Designing a minibinder against a putative phosphinothricin N-acetyltransferase

An exposed strand edge beside an alanine-rich helix poses two chemical problems at once. The strand needs backbone hydrogen-bond partners in the right register, while the helix offers a shallow greasy surface with polar and charged groups around it. Such was the site on this putative phosphinothricin N-acetyltransferase from Rhodobacterales, and the binder had 77 residues with which to meet it. All structures here were computed, and every effect on binding was inferred from those models rather than measured.

Target sequence: MTVIRPVRSEDVASIAGILNPIISDTTITFTPTPLSEADLLKALSENERQERPYLIADRDGSVVGYAKLGPFRSGAGYARTAEITVHVAPEWHGRGIGRALVEALVAQARATGVHSLIAGVSAENANAIKFHEKLGFAHVGLIPEAGYKFDRYIDLVLMQKFV

Starting binder: MLIVTGRYDPETDEYVVIVERGDRVTTLRMNRKELEAYAAEARRRGRPGKDIAAALIDAAALAAEEGRSVTYAVLDD

Structure prediction before any mutation:
């Protein structure tokens, strides 16, 4: 049984265990340095202060994934558009955990007046593009060479879901 | 999948618990006095161990009473 729940400060080590390999090994993020537990605690506190969801997938007491909403852009006129981030530990892919995290975020977005969600997806991540498409995100743009990592430029795909 | 969301609605001055089961959506709205009575009873029951849906509804209501917006879900596999 997998329970989707709000993040706790005790989850930061598990979140780091999911996120830091992504930072080191992939083009999903452009941050070159792994995040410390202190960095993650600051991020959790900021999401809580902004009243933005940060959800954990808890399978039998283990953190197997997380997802969050963050700001799309600064300014009060953008407050109803949120950026979505979803990560599932690789050994747990293909079990509906990512979908459950997104559906929970959509429910909270709908309940709190968020109008749409934006995912910024590396063009090299075909699985993430398909994942978002299956969940009702439409391709709304491509920003050529927006990212730089591993001594090369990477295109950014923008995808949008109205809630 | 079961999804439970708790929040405060400042436009109506109400506390809202939304329960989604597939396409079915049920909304519980409470004023402050109703929520305080609910929260007192939920705290007296403690953590329900046998009915995950009731446990999540209580948790969402308790979080809303504390002024938080929260979402819980259960994925059966």

At the start, the binder's fourth strand ran along the target's edge, with binder A73 and L75 making backbone hydrogen bonds to target I4 and T2. Binder Y72 lay against target R5 and P6. Along the target helix, binder M1 and I3 met E103, S69 and T71 hydrogen-bonded to Q108, and R7 reached A111. Each design below mutated the baseline, meaning the best binder up to that point.

1. R68M was predicted to diminish binding. This binder loop position had no persistent contact with the target as either arginine or methionine, so the contacts did not explain the loss.

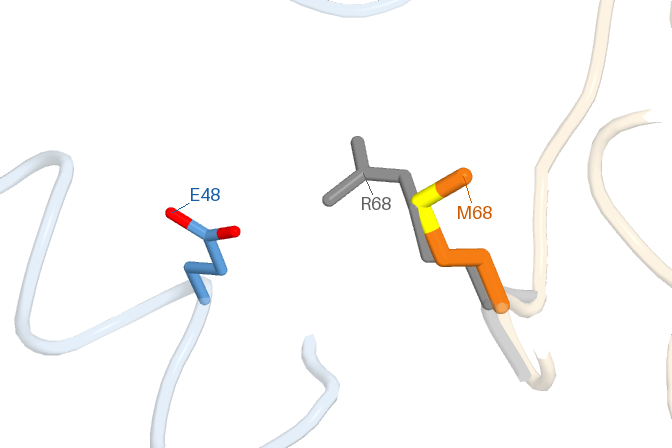
R68M near target E48, with the old side chain in gray, the new one in orange and target residues in blue. Throughout, dashed lines are the polar contacts of just the one model drawn; the text goes by what most predictions agree on, which may be fewer bonds.

2. M1S+R7K made a poorer predicted binder. Binder M1 had rested on target A100 and E103, whereas the small, polar serine only grazed E103. Lysine kept the arginine's packing and hydrogen bond at target A111, and binder E20 gained a salt bridge to target R110. Lost methionine packing was a plausible cause, though neither mutation was tried alone.

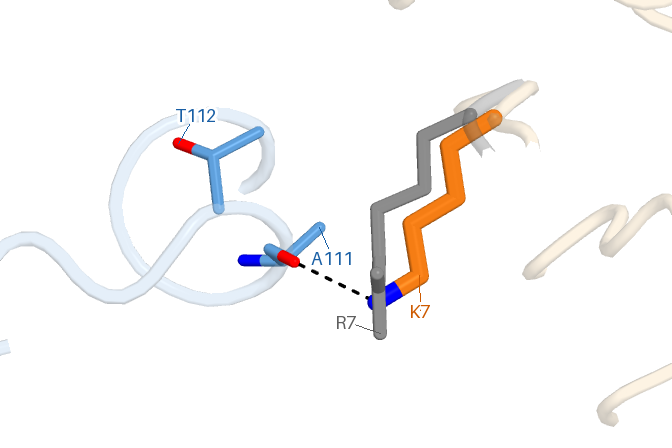
R7K with target A111 and T112.

3. D76H was predicted to boost binding and became the baseline. In the binder's terminal loop, aspartate had hardly reached the target's M1, but histidine packed against it. A flat, largely neutral ring probably made a better neighbor for methionine than a short, water-seeking carboxylate.

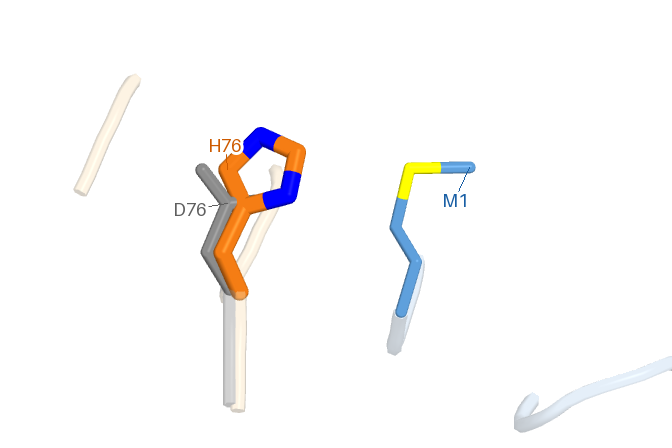
D76H beside target M1.

4. S69P scored below the baseline in the predictions. Proline kept this loop's backbone hydrogen bond to target Q108 and added packing on A111 and T112, while binder D51 and R68 picked up contacts with target M1 and E51. However, binder R7 lost both its packing on target A111 and its hydrogen bond to that backbone. The ring seemed to take over a patch that arginine had used better.

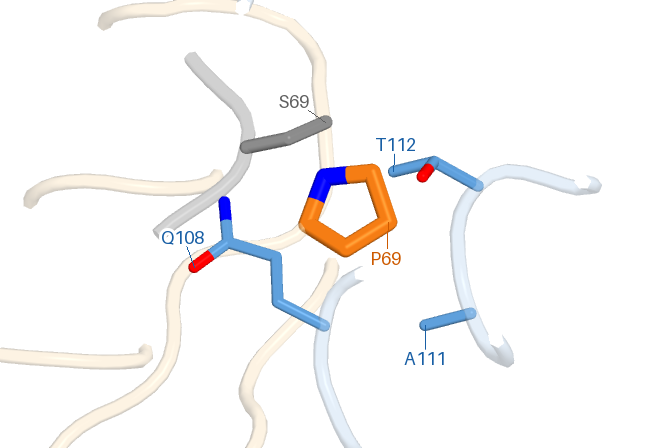
S69P with target Q108, A111 and T112.

5. A73V+L75I was a far poorer predicted binder, and no reliable complex emerged. These were the two binder residues whose backbones paired with target I4 and T2. Both replacements branch at the beta carbon, and bulk so near the backbone may have crowded the pairing, but the blame could not be divided.

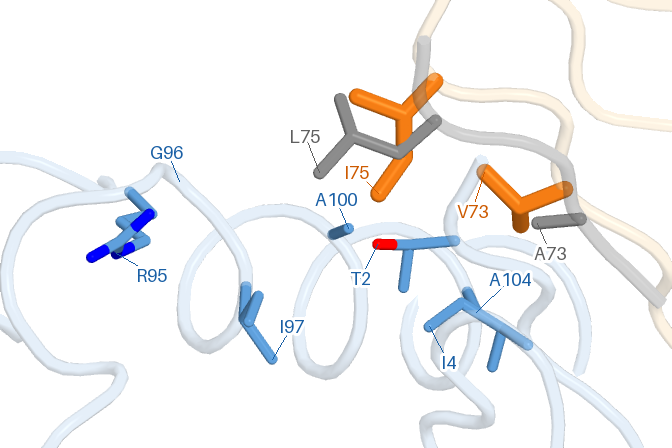
A73V+L75I with target T2, I4, I97, A100 and A104.

6. With S69D+V74I, predicted binding fell sharply. The binder shifted on the target, and although isoleucine still touched target M1 as valine had, aspartate lost the backbone bond to target Q108. Binder I3 and R7 let go of E103 and A111 on the target helix. Binder L62 reached target P6, but binder E66 came close to the like charge of target E48. Either mutation could have prompted the move.

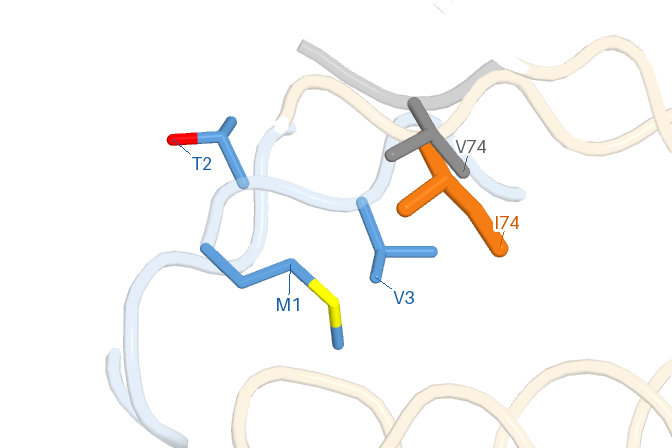
V74I with target M1, T2 and V3.

7. E20Y was predicted to diminish binding greatly, leaving the binder without a dependable placement. The glutamate, on the binder's second strand, had only brushed target A107 and R110. Perhaps the ring did not fit, or an acid near that arginine mattered more than such light contact suggested.

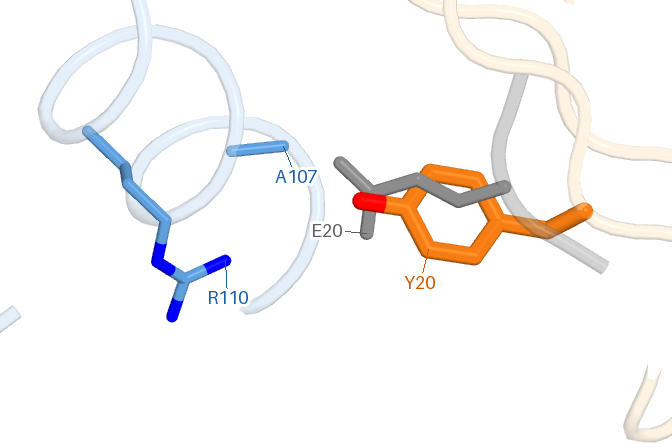
E20Y laid onto the baseline's pose, with target A107 and R110.

8. I3L+Y72I scored far below the baseline in the modelling. On the binder's first strand, leucine kept target E103 but traded A107 for A104. Isoleucine at 72 held target R5 but lost P6, which binder L62 now touched. Binder R68 reached target E51, and R7 lost its hydrogen bond to target A111. With both the strand and helix contacts disturbed, neither mutation could be singled out.

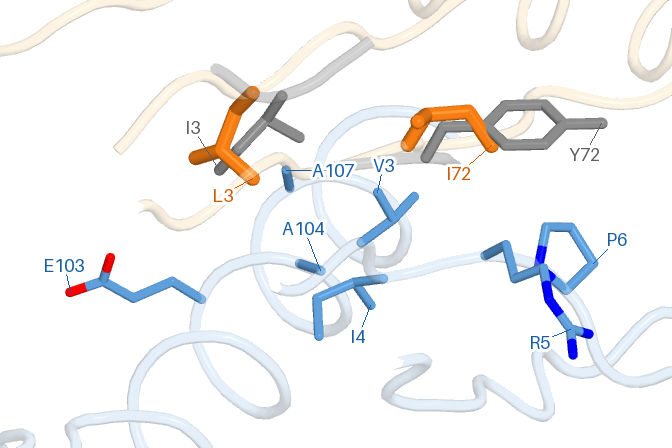
I3L+Y72I with target R5, P6, E103, A104 and A107.

9. R7M+A73T gave a much poorer predicted binder, with no trustworthy pose. Methionine could not supply the side-chain hydrogen bond that R7 had donated to the backbone of target A111. Threonine put a branch where alanine had fitted against target I4. Either might have been enough.

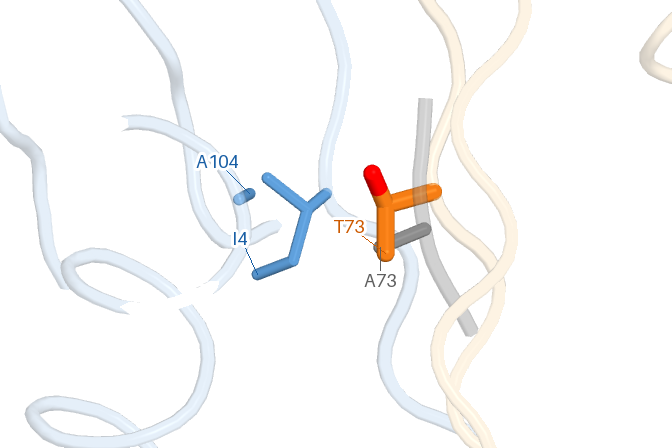
A73T with target I4 and A104.

10. L75E was predicted to diminish binding. The backbone bond to target T2 survived, but the leucine's packing on target I97 and A100 disappeared. This separated the position's two jobs: glutamate could still pair the strands, but its charge apparently suited the greasy start of the helix poorly.

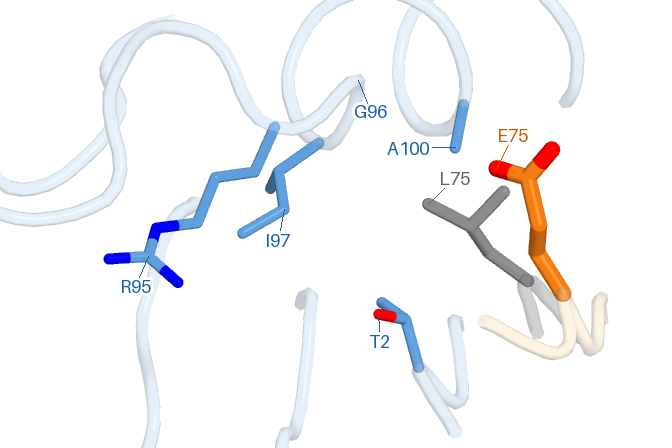
L75E with target T2, G96, I97 and A100.

11. Y72V came out as a far poorer predicted binder. Tyrosine had covered target R5 and P6, while valine merely skimmed I4 and P6, and binder R7 stopped packing on target A111. New contacts from binder E20 to target R110 and binder L62 to target P6 did not compensate. Valine was probably too small to stand in for the ring.

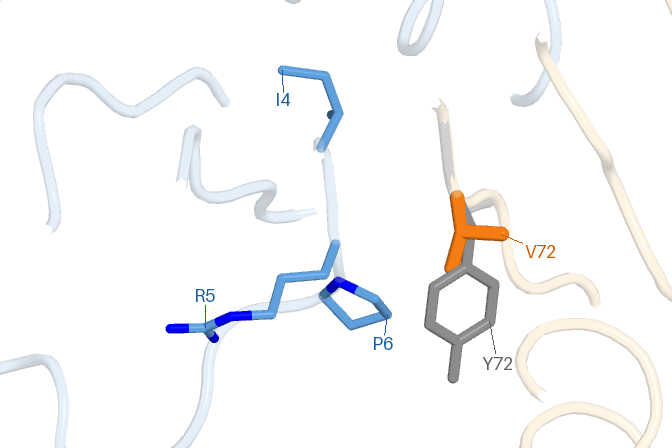
Y72V with target I4, R5 and P6.

12. A73N+L75N was predicted to diminish binding severely, and the model could not settle on a complex. Two polar amides replaced the binder side chains that had faced target I4, I97 and A100. Burying an amide without hydrogen-bond partners is costly, which may have undermined the strand pairing.

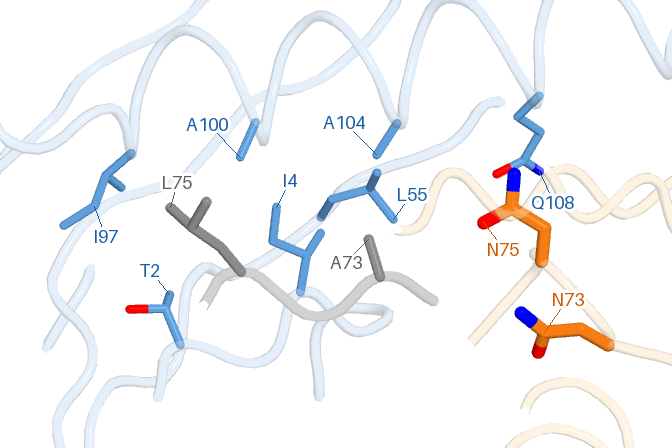
A73N+L75N laid onto the baseline's pose, with target T2, I4, I97 and A100.

13. Y72L also scored far below the baseline in the predictions. Leucine still packed on target R5 and P6, yet binder R7 lost both of its contacts with target A111. Every aliphatic replacement at 72 had now come with a loosened R7. This suggested that the tyrosine, whose flat face suits arginine and proline, helped seat the whole binder.

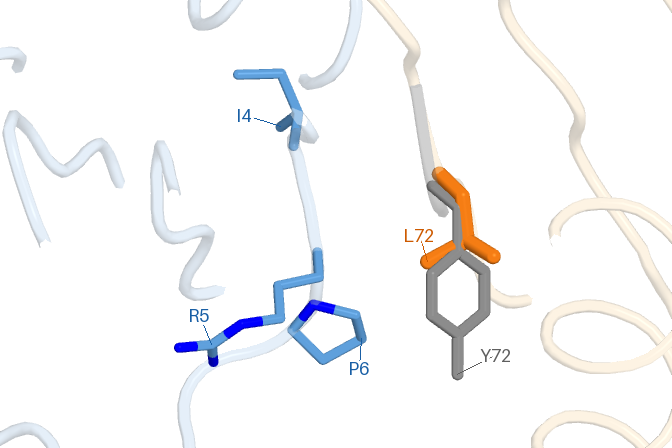
Y72L with target I4, R5 and P6.

14. P10R+L62E was a better predicted binder and became the baseline, with D76H retained. Neither original residue had held a steady contact with the target. The new arginine reached from a binder loop to form a salt bridge with target E51, while the glutamate, on the binder's second helix, made no lasting contact. The charge pair was an attractive explanation, but no design separated the two mutations.

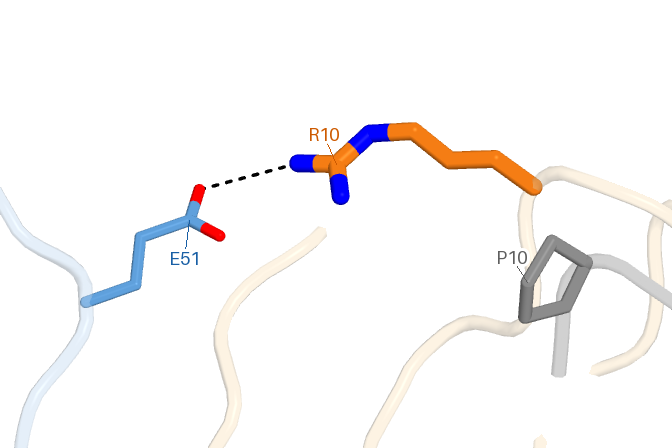
P10R with target E51.

15. E20Q+L75I was predicted to diminish binding markedly. Glutamine still grazed target A107 but no longer R110. Isoleucine kept the backbone bond to target T2 and the packing on A100, but its side chain touched T2 instead of G96; binder R7 also gained target T112. The missing charge, the altered branching or both may have been responsible.

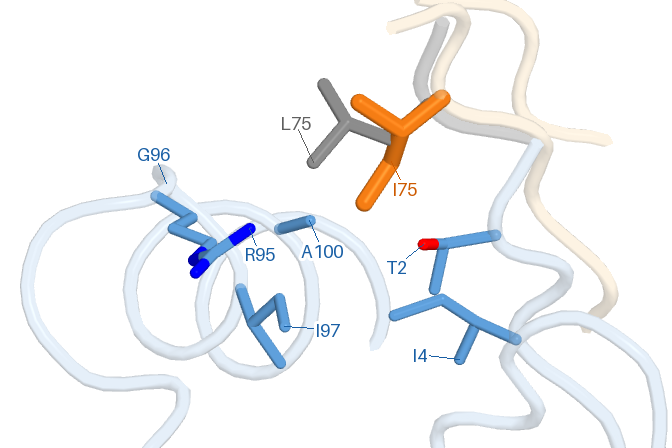
L75I with target T2, G96, I97 and A100.

16. S69P, on the newer baseline, made a much poorer predicted binder. Proline again kept the bond to target Q108 and packed on A111 and T112, and binder R68 touched target E51. Binder R7 again lost both contacts with target A111, reinforcing the idea that the two residues competed for this patch.

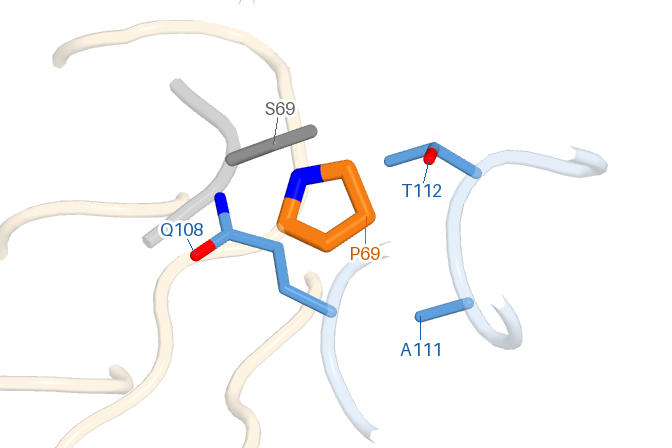
S69P beside target Q108, A111 and T112.

17. D51M lowered predicted binding by a wide margin. Neither residue at this binder loop position held a contact with the target, so the interface offered no explanation. An effect on the binder's own fold was possible.

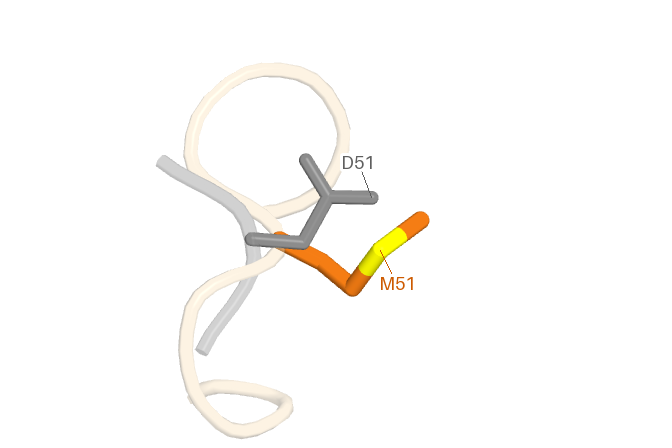
D51M, with no target residue close enough to draw.

18. A53G+S69P scored well below the baseline in the modelling. Proline made its familiar contacts with target Q108, A111 and T112, and binder R7 lost its packing on A111, though not its hydrogen bond. Position 53 stayed off the interface, but glycine tends to weaken helices and may have added a cost in the binder's second helix.

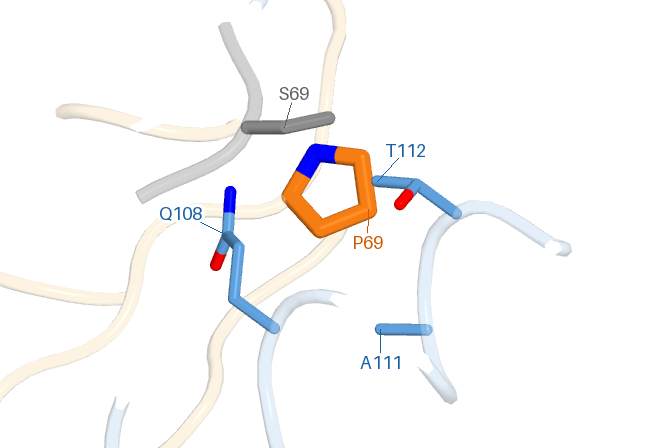
S69P from this pair, with target Q108, A111 and T112.

19. R45L+S69P was a poorer predicted binder. Position 45, on the binder's first helix, had no steady target contact before or after. Proline once more bonded to target Q108 and covered A111 and T112, binder R68 touched target E51, and binder R7 lost both contacts with target A111.

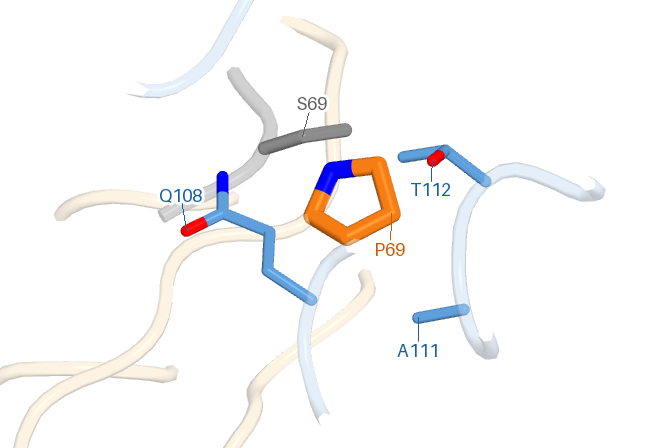
S69P from this design, with target Q108, A111 and T112.

The best design was therefore number 14, carrying P10R+L62E+D76H. It was a better predicted binder than the start, and its interface was modelled with confidence.

Final binder: MLIVTGRYDRETDEYVVIVERGDRVTTLRMNRKELEAYAAEARRRGRPGKDIAAALIDAAAEAAEEGRSVTYAVLHD

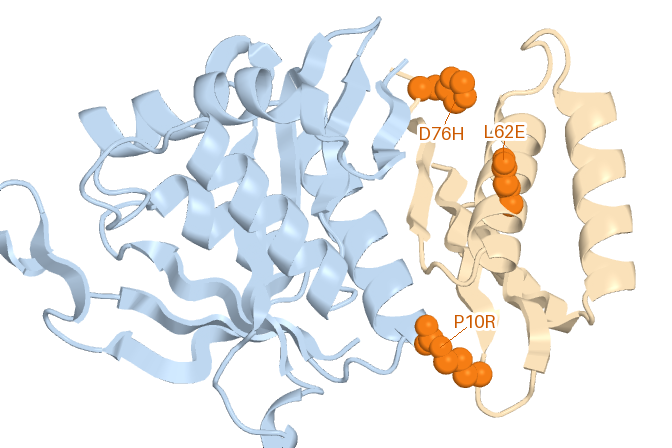
The final complex, with the target in pale blue, the binder in pale orange and the mutated side chains as orange spheres.

So what did this target want? The predictions favored an intact strand pairing with target T2 and I4, with leucine at binder 75 to cover target G96 and A100, and tyrosine at 72 across target R5 and P6. They also favored small alanine at 73, although it was only ever changed alongside another residue. Along the target helix, the preferred design kept nonpolar binder M1 and I3 against A100 to A107, S69 and T71 bonded to Q108, and R7 donating a hydrogen bond to the backbone of A111.

The predicted gains came at the rim: histidine at binder 76 against target M1, and arginine at 10 near target E51, introduced together with glutamate at 62. The models argued against aliphatic residues at 72, an acid at 75 and proline at 69, whose extra packing always came with a weakened R7 contact. Designs with polar or beta-branched residues at 73 or 75 also fared badly, as did those replacing binder E20, D51 or R68, despite how little those three touched the target.